Nanobody mutations against the sulfur transfer protein SufU

Target, the Fe-S cluster assembly protein SufU from Microbacteriaceae: MSHELDDLYQQLILEHSRRPMGKGELDAPEGSITASHHEYNPSCGDELTLSIAANPETGELTDLKWEGQGCSISMASASILSQLFKEEGGFTLEEAETRIAAFREMIQSRGTIEPDEDLLGDAVALRGVSQFVMRVKCAMLGWVALEADLRHVRAALVRE

Starting nanobody: QVQLVESGGGLVQAGGSLRLSCAASGSFFIYARMGWYRQAPGKQRELVAAITPLGWTEYADSVKGRFTISRDNAKNTVYLQMNSLKPGDTAVYYCNLRLDLRRGARNYWGQGTQVTVSS

Predicted complex (target, then binder):
Amino acid sequence: MSHELDDLYQQLILEHSRRPMGKGELDAPEGSITASHHEYNPSCGDELTLSIAANPETGELTDLKWEGQGCSISMASASILSQLFKEEGGFTLEEAETRIAAFREMIQSRGTIEPDEDLLGDAVALRGVSQFVMRVKCAMLGWVALEADLRHVRAALVRE
Amino acid sequence: QVQLVESGGGLVQAGGSLRLSCAASGSFFIYARMGWYRQAPGKQRELVAAITPLGWTEYADSVKGRFTISRDNAKNTVYLQMNSLKPGDTAVYYCNLRLDLRRGARNYWGQGTQVTVSS
């Protein structure tokens, strides 16, 4: 990866950490399934809570919000996830699962996986984090919280 | 660019069991919804079971409790364990890989494997 591309990715990460997307309170229409999950990284003290609203009949996610504090990596990663959500106009449950799986593969690859920009958008900028074991957990906080929220939504949809 | 190869079909007596396997080539398996569909002569292809990237499963009512779908991401392989087979389960079984993206869904299909259940 060229020095110019690395500089672009670092600038993108810093912009997201300074002006985070999706940080705030969930907008859940009446009747929505809601889920919220708190993640904490004991190694660095980073933490966040990510919340979703889903259509009660289909499980399609209609809003995604988070609150938290921590290093630029954890905050930028949550912001980039929110940007992807907004750009896609929301997620189906399967779309969200696909993107979590793709991000996890990239971030756990130690730099050996060429990330799919169609799946991950600006999250590809976090590829370099995969080479730093201690920062992988920071990058994963929002995505792990989303995964836990998806399990709650799916369990709620099965209840008849 | 994705190839799906089914195996494990065959002839079995009613009440018996078979395990179908589908090996996927290419880089999309772990991101994909994997599914088994079946088609009997003169009928439309129908969903039998599906498993999402994070492991959630869905089953046709006719197979609930008898069939189990599972995936092994390390081997890029999805399985269908079929127990208590009935003559009505006779069909060609197809493996499906689906990426459900708003920009466009991608579907890939295997060639199929025959399952025949004799009474």

The site was a mostly helical, acidic surface running from target Glu87 to Glu105, flanked by Asp116, Asp118 and Leu119 and by Glu147, Arg151 and Arg154. Residues are numbered sequentially along each chain, without an antibody scheme. All structures and changes in binding came from computation, not measurement.

In round 1, I30R/L54Y was a large step backward from the starting design in predicted binding. Binder Ile30 in CDR1 had rested against target Glu105, while Leu54 in CDR2 had touched target Glu97 and Glu147 and hydrogen-bonded to Glu97 through its backbone. The variant could not be placed reliably, so the starting design remained the parent sequence.

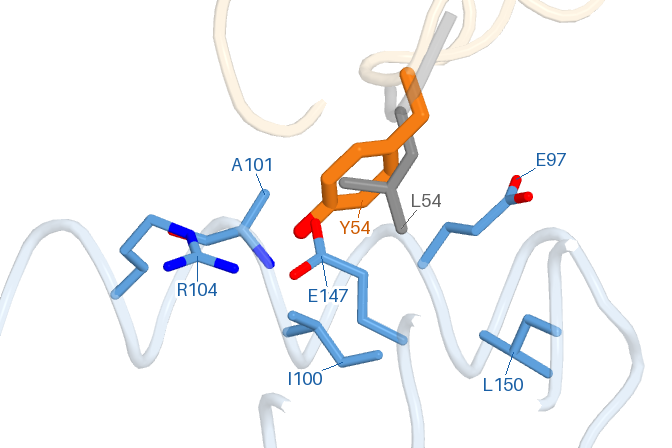
L54Y near target Glu97, Ile100 and Glu147, with the old side chain gray, the new one orange and target residues blue. Only one of the repeated predictions is pictured each time, with dashes for its possible hydrogen bonds; only those that persist from model to model count as bonds in the text.

The R102Y mutation in round 2 severely compromised predicted affinity. Binder Arg102 in CDR3 had lain against target Glu88, and no dependable complex emerged with tyrosine. This acidic patch may prefer a flexible, positive side chain to a neutral ring.

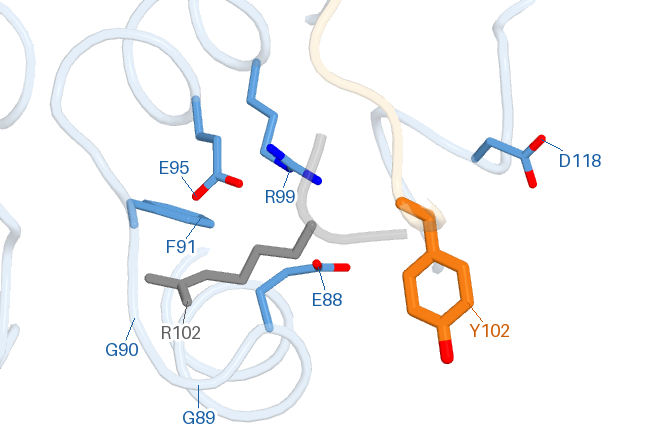
R102Y overlaid on the earlier pose, near target Glu88, Glu95 and Asp118.

With T52K/L101R in round 3, the nanobody was predicted to bind far more loosely. Binder Thr52 had hydrogen-bonded to target Glu97, and binder Leu101 had met target Leu119. The new contacts were uncertain, but adding positive charge was evidently not enough, even on an acidic surface.

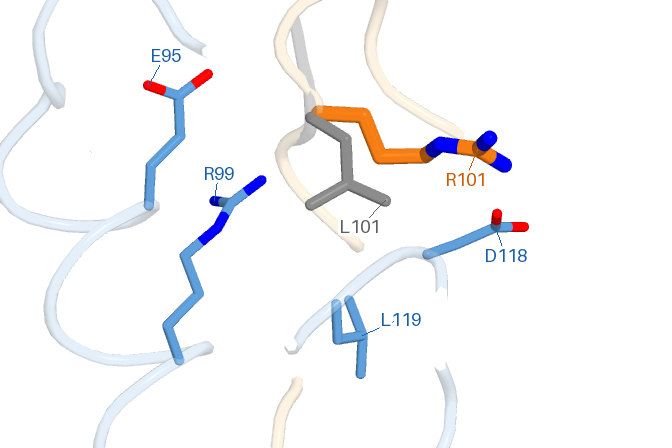
L101R overlaid on the earlier pose, near target Arg99, Asp118 and Leu119.

Relative to the parent sequence, Y31F/L54V in round 4 was expected to bind much worse. Binder Tyr31 had covered target Ala101, Ala102 and Leu119 and hydrogen-bonded to Glu105. Phenylalanine lacks the hydroxyl and valine has less reach than leucine, but without a reliable structure neither loss could be singled out.

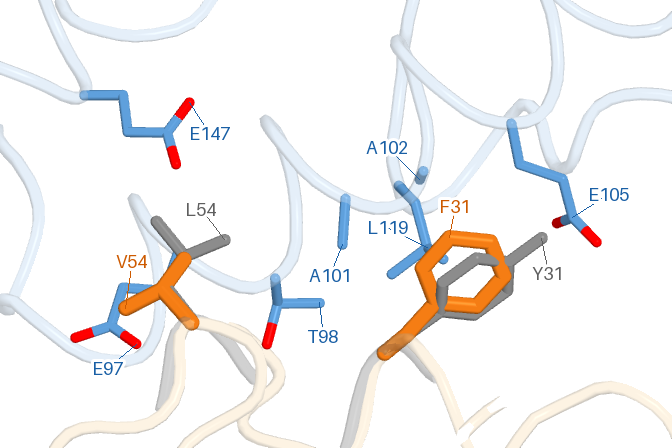
Y31F/L54V overlaid on the earlier pose, near target Glu97, Glu105 and Glu147.

Computed affinity fell sharply following R33A/W56R in round 5, and the binding geometry was unresolved. The mutations removed the salt bridge from binder Arg33 to target Glu94 and the Trp56 ring that had leaned on target Arg151 and Arg154. Those arginines might repel a third.

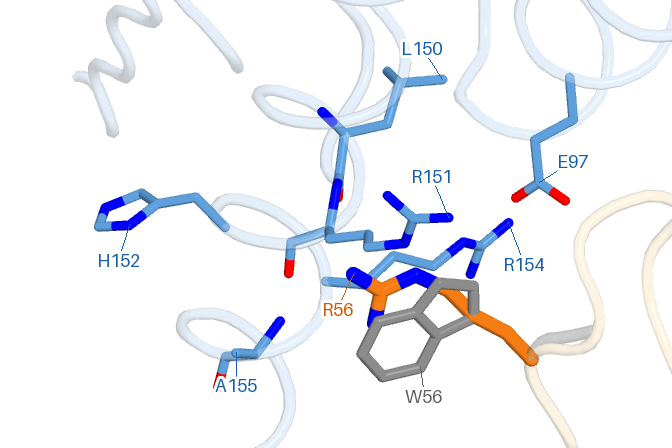
W56R overlaid on the earlier pose, near target Arg151 and Arg154.

In round 6, I30R alone was a predicted improvement over the parent sequence. Where isoleucine had only touched target Glu105, arginine formed a salt bridge, a natural match for a carboxylate. Binder Phe28 and Arg102 also gained contact with target Leu119. The result implicated L54Y in round 1, and I30R was carried forward.

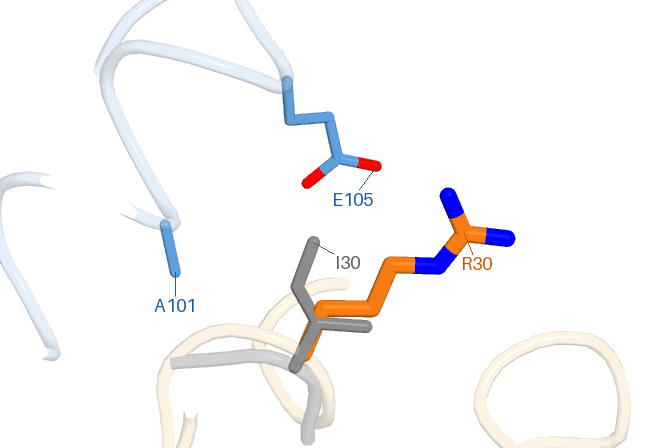
I30R with target Ala101 and Glu105.

The D100P/L101N mutations in round 7 boosted predicted affinity. Binder Asp100 had held a negative charge near target Glu94, whereas proline nestled against target Glu94, Glu95 and Thr98 and kept the backbone hydrogen bond to Arg99. Binder Asn101 traded leucine's contact with target Leu119 for hydrogen bonds to Arg99 and Asp118, and binder Tyr31 switched its hydrogen bond from target Glu105 to Asp116. Relief of repulsion plausibly helped, although neither mutation was tested alone. Both joined the parent sequence.

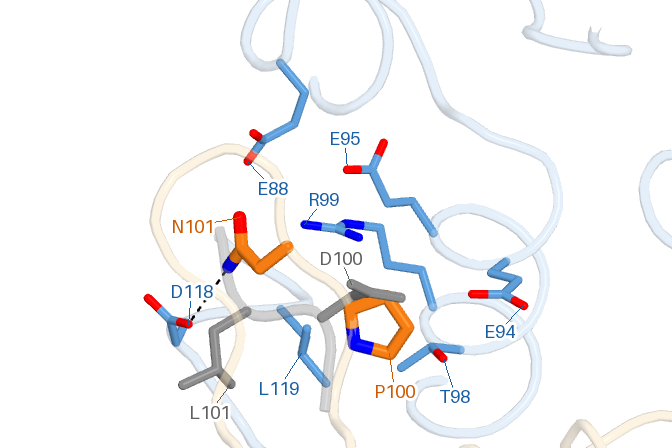
D100P/L101N with target Glu94, Glu95, Arg99 and Asp118.

With F28N/P53L in round 8, modelled binding was far looser. Binder position 28 only grazed target Asp116 before and after, and Leu53 touched target Ala101 as proline had. However, binder Tyr31 and Thr52 lost their hydrogen bonds to target Thr98 and Glu97, suggesting that the loops had been unsettled.

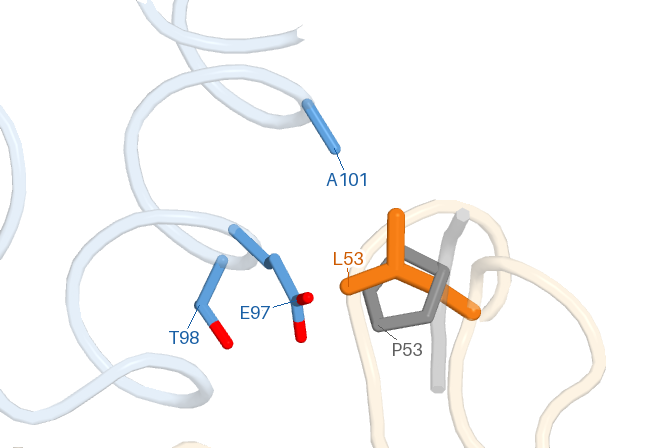
P53L with target Glu97, Thr98 and Ala101.

Compared with the parent sequence, R33N/N101S in round 9 was expected to bind worse. Binder Asn33 still reached target Glu94 but could not form a salt bridge, and the shorter Ser101 gave up the hydrogen bonds to target Arg99 and Asp118. Binder Arg103 also lost its salt bridge to that aspartate.

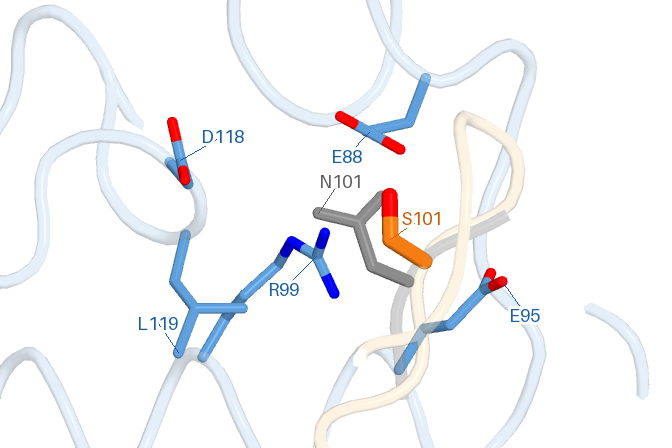
N101S with target Glu95, Arg99 and Asp118.

Predicted affinity dropped steeply following R102S/R103H in round 10. In the parent sequence, binder Arg102 now formed salt bridges with target Glu60 and Glu95, and binder Arg103 with target Glu88 and Asp118. Both also hydrogen-bonded to the target backbone. Serine and histidine merely brushed the surface, probably lacking the length and charge to sustain this network.

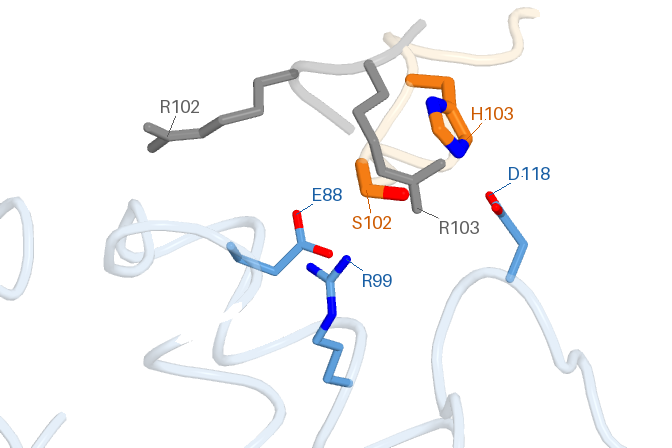
R102S/R103H near target Glu88, Arg99 and Asp118, with the old binder overlaid on the new pose.

In round 11, L54N/P100R was a large step backward in computed binding and gave no trustworthy placement. Asparagine removed the hydrophobic side chain beside target Glu97 and Glu147, and arginine may have been too bulky for proline's spot by target Thr98. Either could have been responsible.

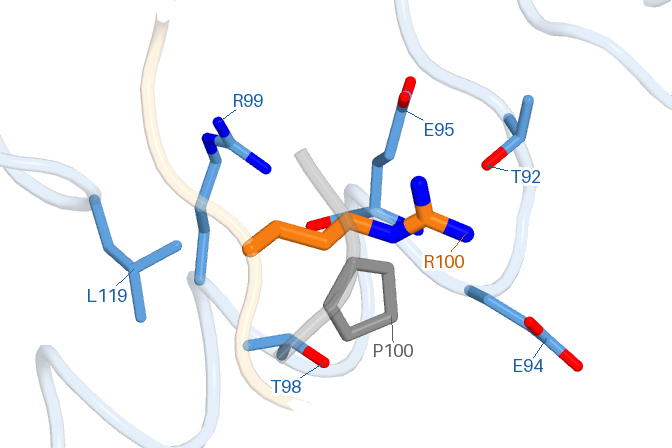
P100R overlaid on the earlier pose, near target Glu94, Glu95 and Thr98.

The F28R/Y31T mutations in round 12 greatly weakened predicted affinity. Binder Arg28 found no lasting partner. Thr31 kept the backbone hydrogen bond to target Thr98 and the contacts with Ala101 and Ala102, but no longer reached Asp116 or Leu119, which suggests a role for the tyrosine's size. The salt bridge from binder Arg33 also disappeared.

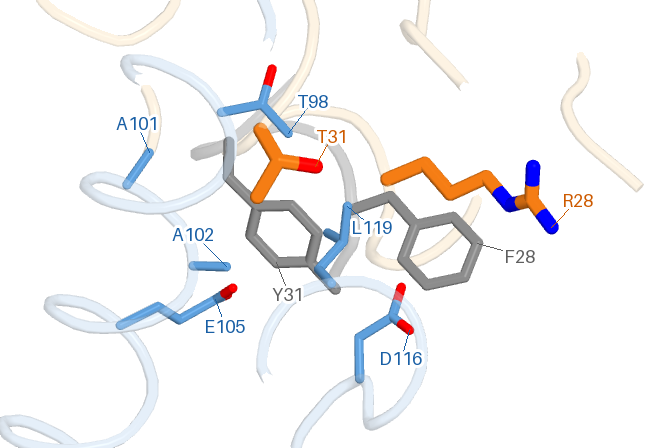
F28R/Y31T with target Thr98, Ala101, Asp116 and Leu119.

With L99N/P100T in round 13, the nanobody was predicted to bind much more loosely. Binder Leu99 had only skimmed target Thr98 and Asp116, whereas Pro100 had sat against the target helix. A change in CDR3 shape was possible, but the complex was too uncertain to show it.

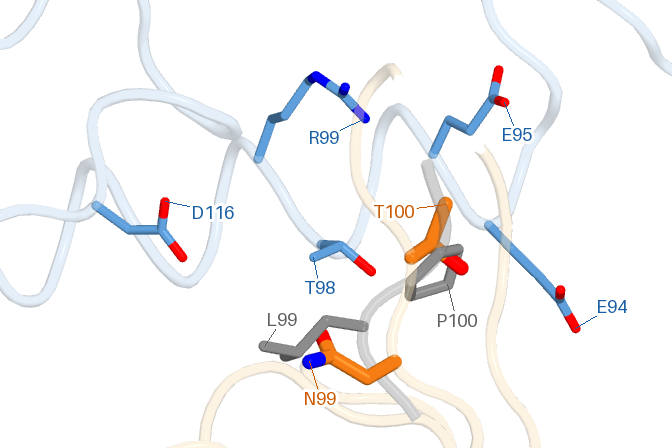
L99N/P100T with target Glu94, Thr98 and Asp116.

Relative to the parent sequence, W56M in round 14 was expected to bind worse. Binder Trp56 had rested on target Arg154, and methionine touched Glu97 and Arg151 as well, so the contacts did not explain the decline. An aromatic face may suit the target's arginine better than a flexible chain does.

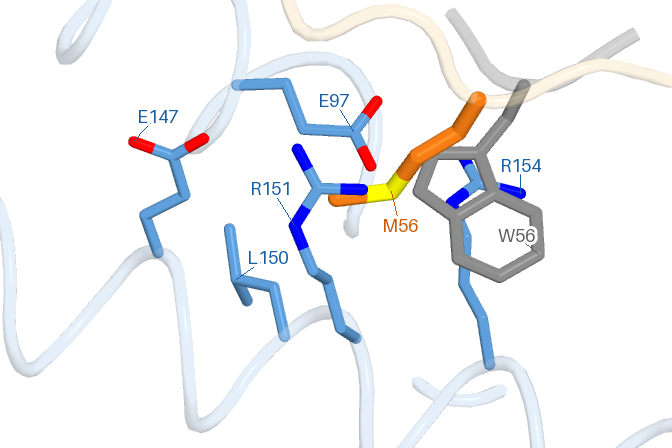
W56M with target Glu97, Arg151 and Arg154.

Modelled affinity decreased greatly following P53Q/P100T in round 15, with no credible binding arrangement. Binder Pro53 had contacted target Ala101, and binder Pro100 had contacted target Glu94, Glu95 and Thr98. Their rigid rings may have supported the loops, although neither proline was ever replaced alone.

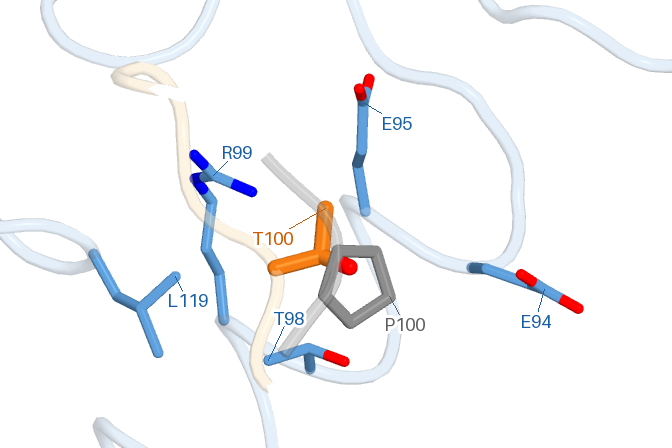
P100T overlaid on the earlier pose, near target Glu94, Glu95 and Thr98.

In round 16, L99V/N107D improved on the parent sequence in predicted binding. Binder Val99 settled against target Leu119, where leucine had made only glancing contacts elsewhere. Binder Asn101 also met that leucine while losing its hydrogen bond to target Asp118. Binder position 107 had no persistent target contact before or after. Better packing may explain the gain, though an indirect effect of Asp107 could not be excluded. Both mutations were kept.

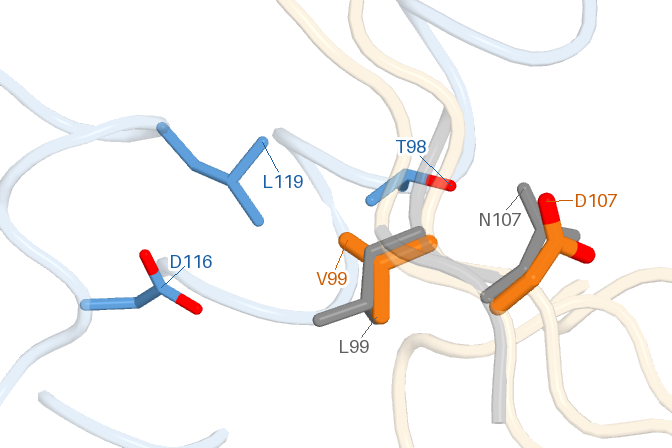
L99V/N107D with target Thr98, Asp116 and Leu119.

The best design carried I30R/L99V/D100P/L101N/N107D and was predicted to bind far better than the start, with a confidently modelled interface.

Its sequence: QVQLVESGGGLVQAGGSLRLSCAASGSFFRYARMGWYRQAPGKQRELVAAITPLGWTEYADSVKGRFTISRDNAKNTVYLQMNSLKPGDTAVYYCNLRVPNRRGARDYWGQGTQVTVSS

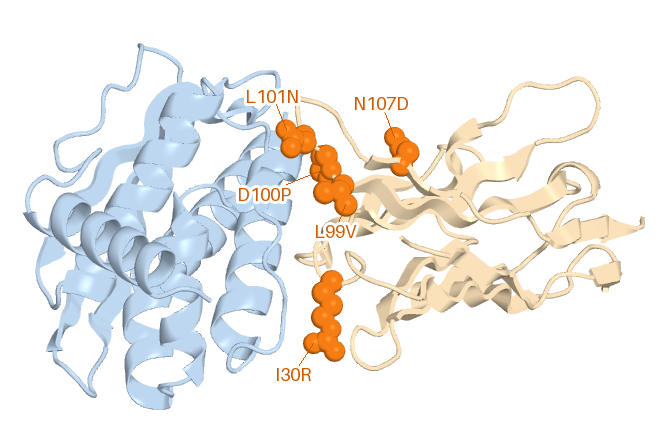
The final complex, with SufU pale blue, the nanobody pale orange and the mutated side chains as orange spheres.

The predictions favored arginines placed where they could pair with target carboxylates: binder Arg33 with Glu94, Arg102 with Glu60 and Glu95, Arg103 with Glu88, and the untested Arg106 with Asp116. Arginine also helped at binder position 30, although its salt bridge was not among the final contacts. Elsewhere on the binder, they favored aromatic Tyr31 and Trp56, Thr52 and Leu54 against target Glu97, compact prolines at 53 and 100, and Val99 and Asn101 beside target Leu119. Several of these preferences rested on paired mutations. The predictions argued against an acid at binder position 100, tyrosine at 54 or 102, shortening the salt-bridging arginines, and adding positive charge at the cost of close packing or hydrogen bonds.